Q: Which surface of the target does this nanobody cover?

A: The target is a MOSC domain-containing protein from Alphaproteobacteria. The nanobody lies across a helix and neighboring loops and strands, a patch rich in arginine. All structures and binding outcomes here are computed predictions, not measurements.

Q: The target sequence is: MWTNPREEADERSPEARGPMMGQVAELWRYPVSSMAGEQLTVARVEAGGIAGDRIWGVLDEATGRIASPGREKHFIGVPRAHARIADGGVAVSVDGRSWAGPEDASMREALSTIFGFKPMLTPFDPVGSGGFRPRYEHAPIHLLTTAALRSLSRELPDSVIDTRRFRPNILVDWQDEDDAMPEKDWIGREIRIGDVVLRGTRPCGRCGFITIEQDRLPVDVEILRRVVQRHGRDFGIYCDVVIPGHVTTGATVVVA

The starting nanobody is: EVQLQASGGGFVQPGGSLRLSCAASGATLDDYDHGWFRQAPGKEREFVSAISLDIDTTHYYADSVKGRFTISRDNSKNTVYLQMNSLRAEDTATYYCAWDRADTESSGWQYWGQGTQVTVSS

In silico complex, binder last:
């Protein structure tokens, strides 16, 4: 039998805890699912998550299969491509320097060379439309702390532990060095960041994506092995959006 | 709806063996990751073993069971197994299986079986 953090908190006196505080260290958006994303200084948080986050998908044109780079060798090249929001739309790049729209013929050819298959980049259809959607339920916000990253780095001193492996929207700077993953205790609680209010909902499970090569991140299977061994595959949390607004890097984070 | 049934627990002497089974209905093995966890009275649940359907279908073991326990699966019976050899008193616990649908950005363990008790005592 497993218990969630709210049930464990009932066995521990929650009145002994004061307000917990940290700061937004990094903000991220990933306009094309499975591709590298972009770091932001200000993010618009809507009911469905960060505006512009995971709004397009990558398909193999020949099979119609959606990219799954942590699960299938066929797709391991996809995270080497980059996506950003520019001029009100999605732009993509193979090298992070030359950018084009996702339907540009020369860019599709360049992506095909890196991926080893001919890609089709397609916007996701609306929720409930019965159309093209991600294979999994997209949580609005993925949140991770610097405490979790530091704890993992201490256990794996030869590994490159980097935010990009875990693809969070919000990385919270959290100074409690005694807790290996303090955000697990935020499940069921409100998380206030300026005028934005989030609610922790469930842990984020990890797959092989965190081990694959990205720019300056070597292949490293020991990272997933340790996350599985220490946390049962959980690393970071998902959140719902209670009150939308804007989040700025450096903003105070208060866990109620 | 995916439902998991864990079975195969029992009493065994130290050094003995047991095989736990986790049978599923409402899903097939091929699209899921599989895990085993255990919880002794008064202790937190801990990881025991997992199969990830990543590129290489990696098998994971907690350090305390590596070399003694083996996770495996049988598609024809829609069942995941945990073979436990060289059992020790410290292995006494309720054992739980868990399945999670594999995807690119993973979710937490979504489906849990009811526990099966393993008791190792002389």
């Amino acid at each position: 039998m497993w218990t969630n953090p709210r049930e464990e908190a009932d066995e521990r006196s929650p009145e002994a805890r004061g307000p917990m505080m940290g700061q937004v260290a990094e903000l991220w958006r990933y306009p094309v699912s499975s591709m590298a994303g972009e770091q932001l200084t200000v993010a618009r948080v809507e009911a469905g998550g960060i505006a512009g986050d995971r709004i397009w998908g990558v398909l193999d044109e020949a099979t119609g299969r959606i990219a799954s780079p942590g699960r299938e060798k066929h797709f391991i090249g996809v995270p080497r491509a980059h996506a950003r929001i520019a001029d009100g739309g999605v732009a993509v790049s193979v090298d992070g320097r030359s950018w084009a729209g996702p339907e540009d013929a020369s860019m599709r050819e360049a992506l095909s060379t890196i991926f080893g298959f001919k890609p089709m980049l397609t916007p996701f259809d609306p929720v409930g439309s019965g159309g093209f959607r991600p294979r999994y339920e997209h949580a609005p916000i993925h949140l991770l702390t610097t405490a979790a990253l530091r704890s993992l780095s201490r256990e794996l001193p030869d590994s490159v532990i980097d935010t990009r492996r875990f693809r969070p929207n919000i990385l919270v700077d959290w100074q409690d060095e005694d807790d290996a993953m303090p955000e697990k205790d935020w499940i069921g609680r409100e998380i206030r960041i300026g005028d934005v209010v989030l609610r922790g909902t469930r842990p984020c499970g990890r797959c092989g994506f965190i081990t694959i090569e990205q720019d300056r991140l070597p292949v490293d299977v020991e990272i997933l092995r340790r996350v599985v061994q220490r946390h049962g595959r959980d690393f970071g949390i998902y959140c719902d959006v209670v009150i939308p607004g804007h989040v700025t890097t450096g903003a105070t984070v208060v866990v109620a | 709806e995916v439902q998991l049934q864990a079975s195969g627990g029992g009493f065994v002497q130290p050094g003995g063996s047991l095989r736990l089974s986790c049978a599923a209905s409402g899903a097939t093995l091929d699209d899921y990751d599989h895990g085993w966890f255990r919880q002794a009275p008064g202790k937190e649940r801990e990881f025991v073993s997992a199969i990830s359907l990543d590129i290489d279908t990696t098998h994971y073991y907690a350090d305390s069971v590596k070399g003694r326990f083996t996770i495996s699966r049988d598609n024809s019976k829609n069942t995941v197994y945990l073979q436990m050899n060289s059992l020790r008193a410290e292995d006494t616990a309720t054992y739980y299986c868990a399945w999670d649908r594999a995807d690119t950005e993973s979710s937490g363990w979504q489906y849990w079986g009811q526990g099966t008790q393993v008791t190792v005592s002389s």

How do they meet?

A: The binder's framework residues F37, F47 and Y60 cover the target from helical L224 to G232. Binder D33 forms salt bridges with target R71 and R233, CDR2 meets target E72 and K73, and CDR3 reaches target Y136, G205 and R233. This nanobody is the initial working design.

Q: What does A50P/S107T do to it?

A: Binder A50 in CDR2 grazes target V228, while S107 in CDR3 brushes target R202, G205 and R233. Predicted affinity falls sharply, and no reliable pose emerges. Proline may distort the backbone, or threonine may crowd the loop, but neither mutation can be singled out.

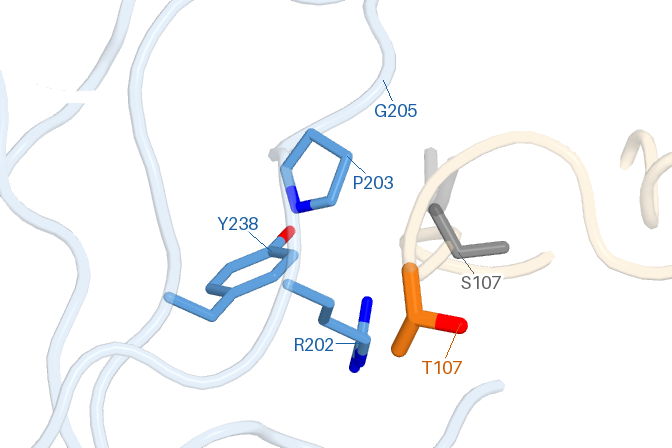
S107T laid onto the earlier pose, with the old side chain gray, the new one orange, and target R202, P203, G205 and Y238 blue. Dashes in these pictures mark polar contacts in a single prediction; a bond that most other predictions lack is treated as absent in the text.

Q: What about D54I in CDR2?

A: Binder D54 lightly touches target G70, R71 and L224. The mutation is predicted to weaken binding greatly. The binder's placement becomes uncertain, possibly because an acid suits the surroundings of target R71 better than a branched hydrocarbon does.

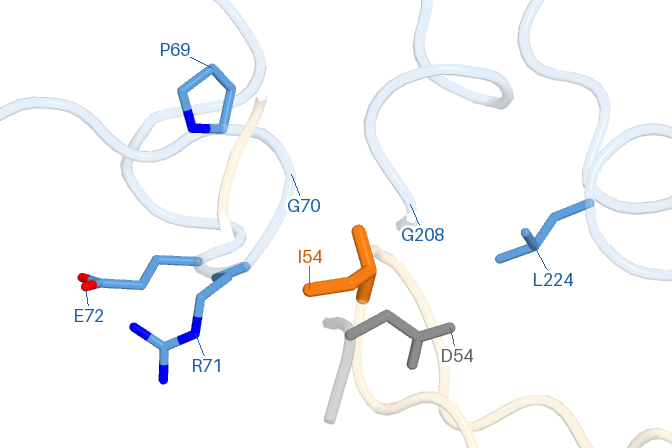
D54I beside target G70, R71 and L224.

Q: And D100W in CDR3?

A: Binder D100 forms a salt bridge with target R233. The change is predicted to be neutral and is not kept. Tryptophan rests against target G205, R206 and R233, while binder D54 gains a salt bridge to target R71 and contacts with C207 and G208. These may offset the lost charge pair.

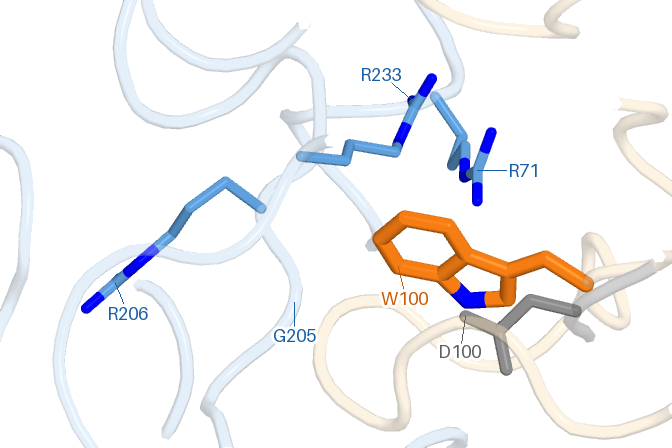
D100W with target R71, G205, R206 and R233.

Q: How does the charge reversal R101E fare?

A: Binder R101 has no persistent contact with the target, yet predicted affinity decreases. There is no dependable pose, and the contacts do not explain the loss.

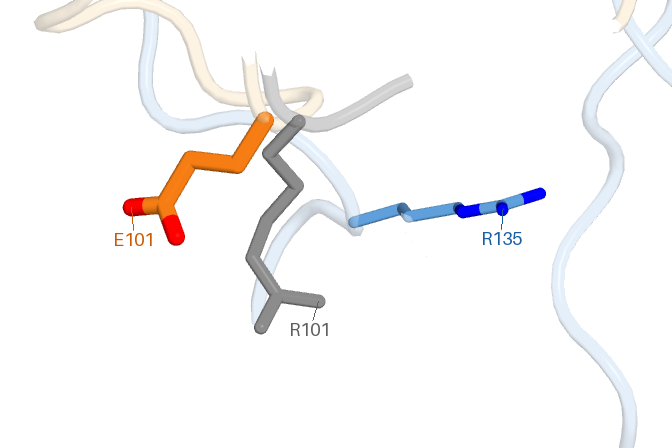
R101E with target R135.

Q: What happens with D103E?

A: Binder D103 lies against target Y136. Predicted affinity is essentially unchanged, so aspartate stays. The longer glutamate reaches target R135 and forms a salt bridge, apparently trading one contact for another of similar value.

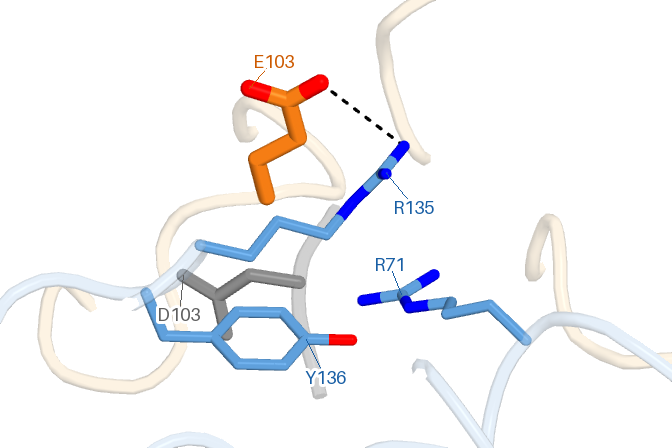
D103E with target R71, R135 and Y136.

Q: What does S107K do?

A: Binder S107 makes only glancing contact with target R202, G205 and R233. Lysine is predicted to diminish binding. The complex is not confidently placed, but a long, positive side chain plausibly fits poorly among these arginines.

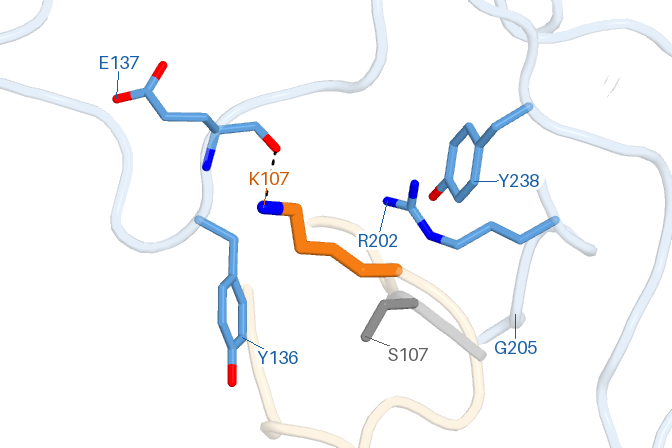
S107K with target E137, R202, G205 and Y238.

Q: And G108Q, next door?

A: Binder G108 skims target P203, G205, R233 and D234. This mutation is predicted to be deleterious. No clear pose results; the loop may need glycine's small size or its backbone freedom.

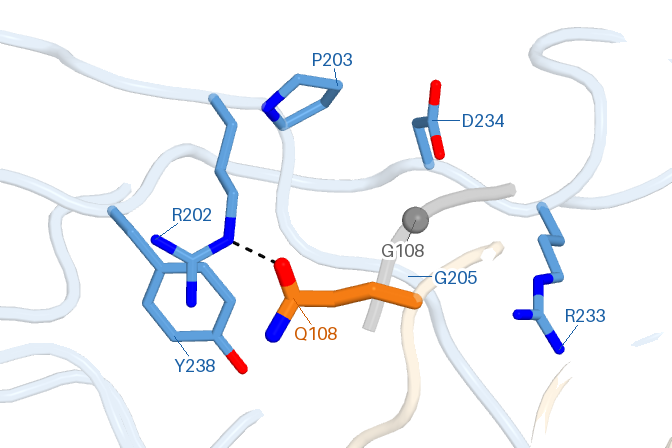
G108Q among target P203, G205, R233 and D234.

Q: What comes of T104V/G108L?

A: Binder T104 brushes target Y136, C207 and F209, and G108 lies lightly against target P203 and R233. Predicted affinity decreases steeply, leaving no trustworthy pose. Losing the glycine is a plausible cause given G108Q, though valine may contribute.

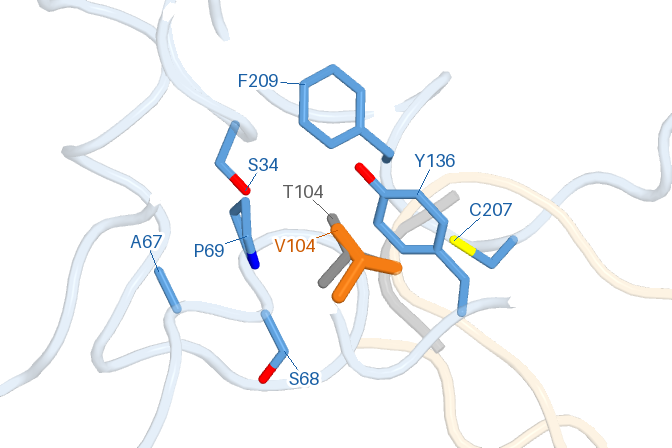
T104V with target Y136, C207 and F209.

Q: How about E105R?

A: Binder E105 forms a salt bridge with target R54, leans on Y136 and makes a backbone hydrogen bond to Y238. The reversal is predicted to be strongly deleterious. The new contacts cannot be assigned reliably, but arginine probably turns attraction to target R54 into repulsion.

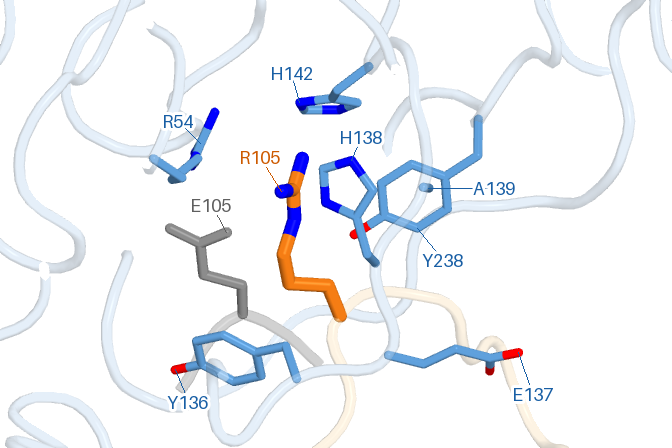
E105R with target R54, Y136 and Y238.

Q: What does S52L do in CDR2?

A: Binder S52 only grazes target R71. Predicted affinity rises sharply, and this becomes the working design. Leucine nestles against target L224 and R233. Nearby, binder I55 gains a backbone hydrogen bond with target G70, and binder D56 a salt bridge with target K73. Leucine likely fills a gap between the target's leucine and the hydrocarbon stem of its arginine, helping CDR2 settle.

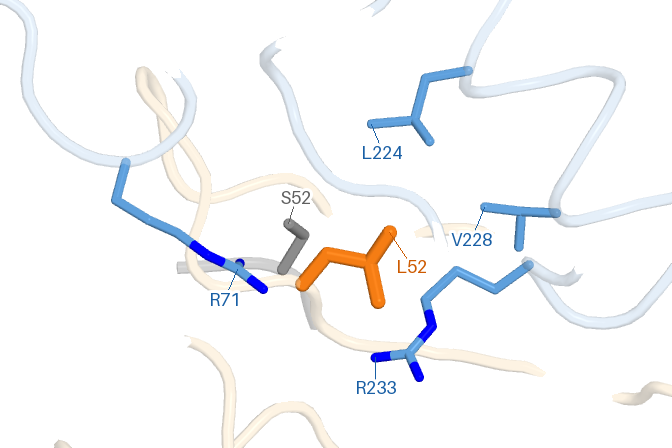
S52L with target R71, L224, V228 and R233.

Q: From there, what about L52Y?

A: Binder L52 sits against target L224 and R233. Tyrosine is predicted to diminish binding severely. No convincing pose remains, suggesting that the rigid ring and its hydroxyl are too much for this space.

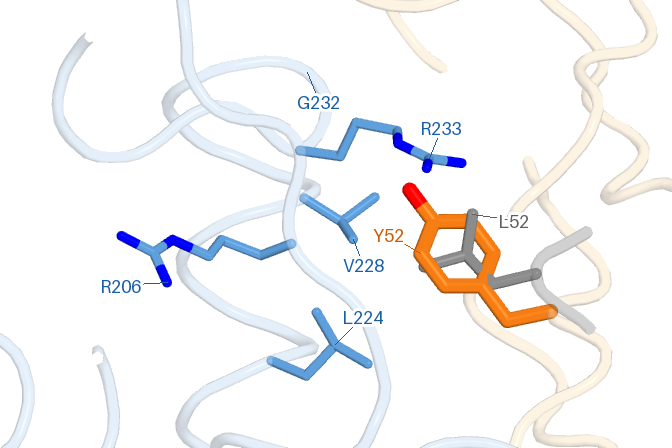
L52Y with target L224, V228 and R233.

Q: And L52R?

A: This replaces the same leucine contacts with target L224 and R233. Predicted affinity falls, so leucine stays. The new arginine lies near the like-charged target R71, and the pose shifts: binder L53 gains contacts with target G208 and V228 but loses its hydrogen bond to R71, and binder F37 leaves target G232. Charge repulsion may drive the rearrangement.

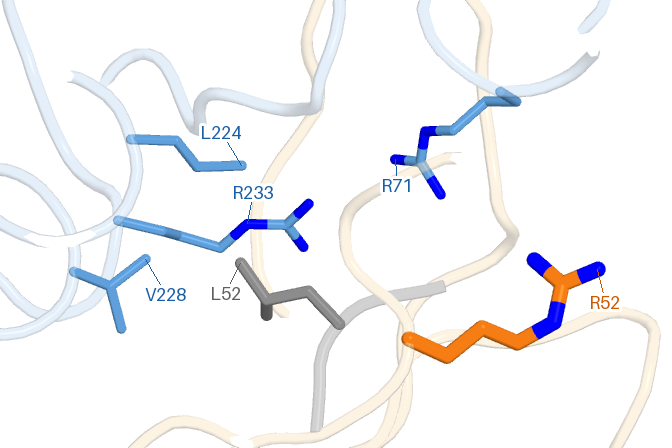
L52R with target R71, L224, V228 and R233.

Q: What happens with S107G?

A: In the working design, binder S107 hydrogen bonds to the backbone of target P203 and G205 and touches C204. Glycine is predicted to strengthen binding and is carried forward alongside S52L. It only brushes target R202 and P203, but binder S106 and G108 gain backbone hydrogen bonds to those two residues, respectively. Binder I55 loses contact with target I76. Removing the side chain probably lets CDR3 fit its backbone more closely to the target.

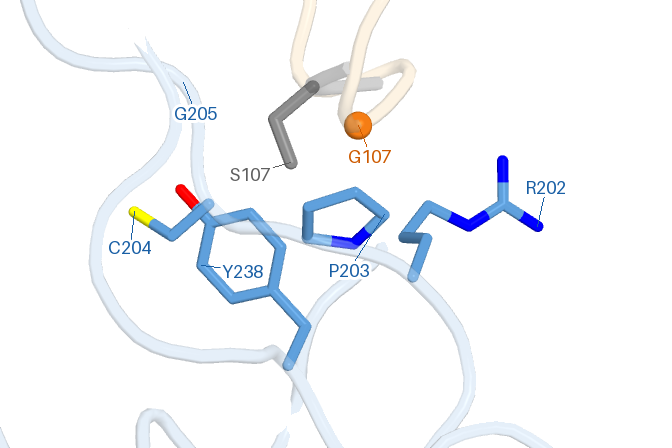
S107G with target R202, P203, C204 and G205.

Q: How does L29V/T104K fare?

A: Binder L29 in CDR1 has no stable target contact, and T104 now just reaches target R135. Predicted affinity increases, and both mutations join the working design. V29 still makes no lasting contact, whereas K104 lies along target Y136 and E137. Binder D33 also gains packing against target R233, and binder G107 a backbone hydrogen bond with target G205. Lysine's long stem and positive tip may suit that aromatic and acidic pair, but its effect is not separated from valine's.

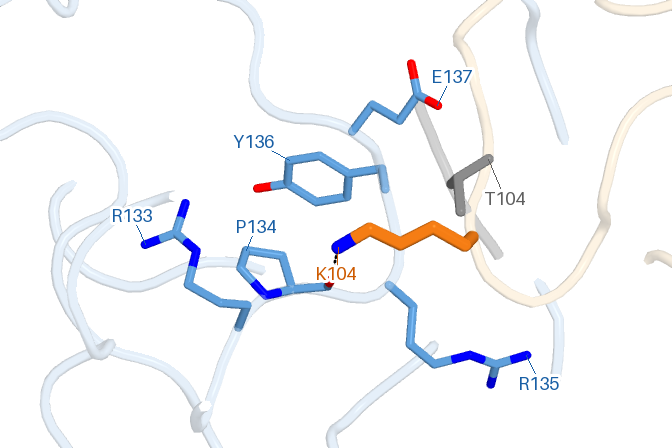
T104K with target R135, Y136 and E137.

Q: What about L52F/G108L?

A: Binder L52 contacts target L224 and R233, and the G108 backbone hydrogen bonds to target R233. The pair is predicted to weaken binding greatly. Phenylalanine touches target L224, V228 and R233, and L108 meets target P203, but the hydrogen bond from position 108 disappears and binder I55 loses its hold on target G70. Added bulk may displace both loops, though each mutation's share is unknown.

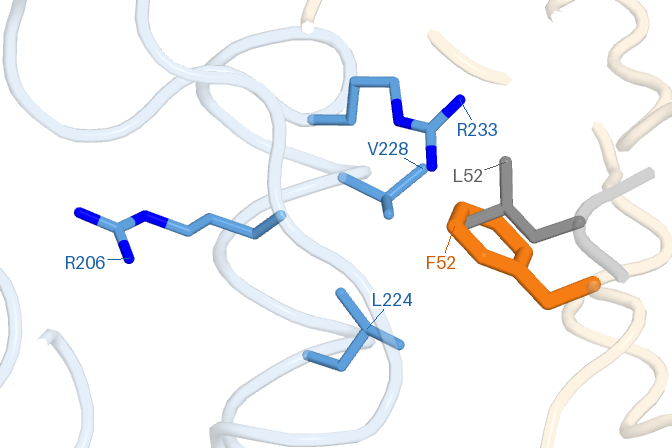
L52F with target R206, L224, V228 and R233.

Q: What does S106G do?

A: Binder S106 hydrogen bonds through its backbone to target R202. The mutation is predicted to be neutral, and serine stays. Glycine bonds instead to target G205 and Y238, while binder D33 loses its packing against target R233. Both residues act here through the backbone, which may be why the side chain matters little.

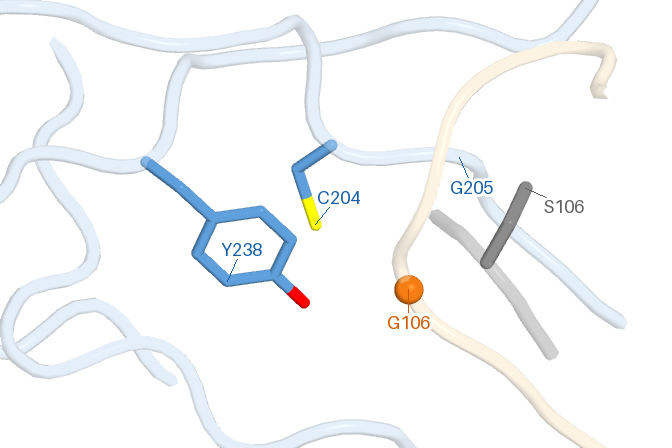
S106G, with the old binder laid onto the new pose, beside target C204, G205 and Y238.

Q: And I55T/G108V?

A: Binder I55 rests on target G70, R71 and K73 and shares a backbone hydrogen bond with G70, while binder G108 bonds to target R233. Predicted affinity decreases, and the pair is not kept. Threonine touches target R71, E72 and K73, and valine touches target R202 and P203, but both hydrogen bonds are gone. Their loss may explain the decline, and either mutation could be responsible.

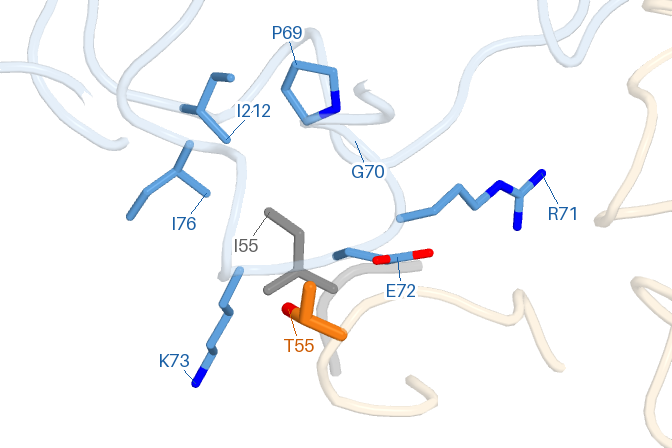
I55T with target G70, R71, E72 and K73.

Q: Which design is best overall?

A: The one carrying L29V/S52L/T104K/S107G. Its predicted affinity is far above that of the starting nanobody, and its interface is modelled with confidence.

Its sequence is: EVQLQASGGGFVQPGGSLRLSCAASGATVDDYDHGWFRQAPGKEREFVSAILLDIDTTHYYADSVKGRFTISRDNSKNTVYLQMNSLRAEDTATYYCAWDRADKESGGWQYWGQGTQVTVSS

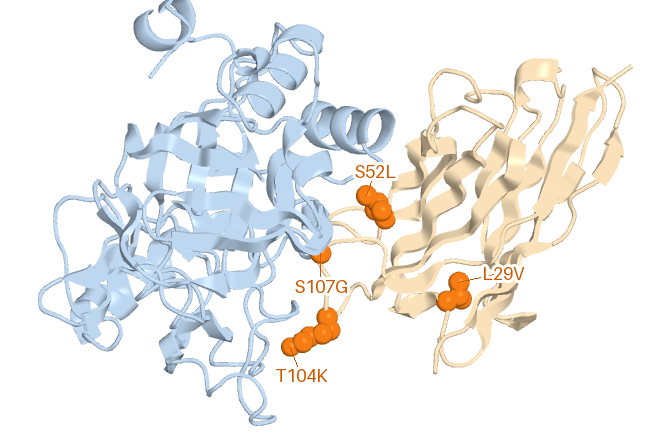
The whole final complex, with the target pale blue, the binder pale orange and the side chains that differ from the start as orange spheres.

Q: What does this target want from a binder?

A: The predictions favor acidic side chains facing the target's basic ones. In the best design, binder D33, D100 and E105 engage target R71 or R233, binder D56 pairs with target K73, and binder D63 with target R230. The binder's aromatic F37, F47, Y60 and W109 cover the target's helix and the loop after it, although no mutation tests them.

At binder position 52, they favor a medium-sized aliphatic side chain, leucine, against target L224 and R233. In CDR3 they favor glycine at 107 and 108, where the backbone does the bonding. Lysine at 104 is favored in combination with V29, while positions 100, 103 and 106 tolerate the replacements tried.

They argue against tyrosine or arginine at binder position 52, lysine at 107, added bulk at 108, and trading the acids at 54 and 105 for a hydrophobic and a positive side chain, respectively.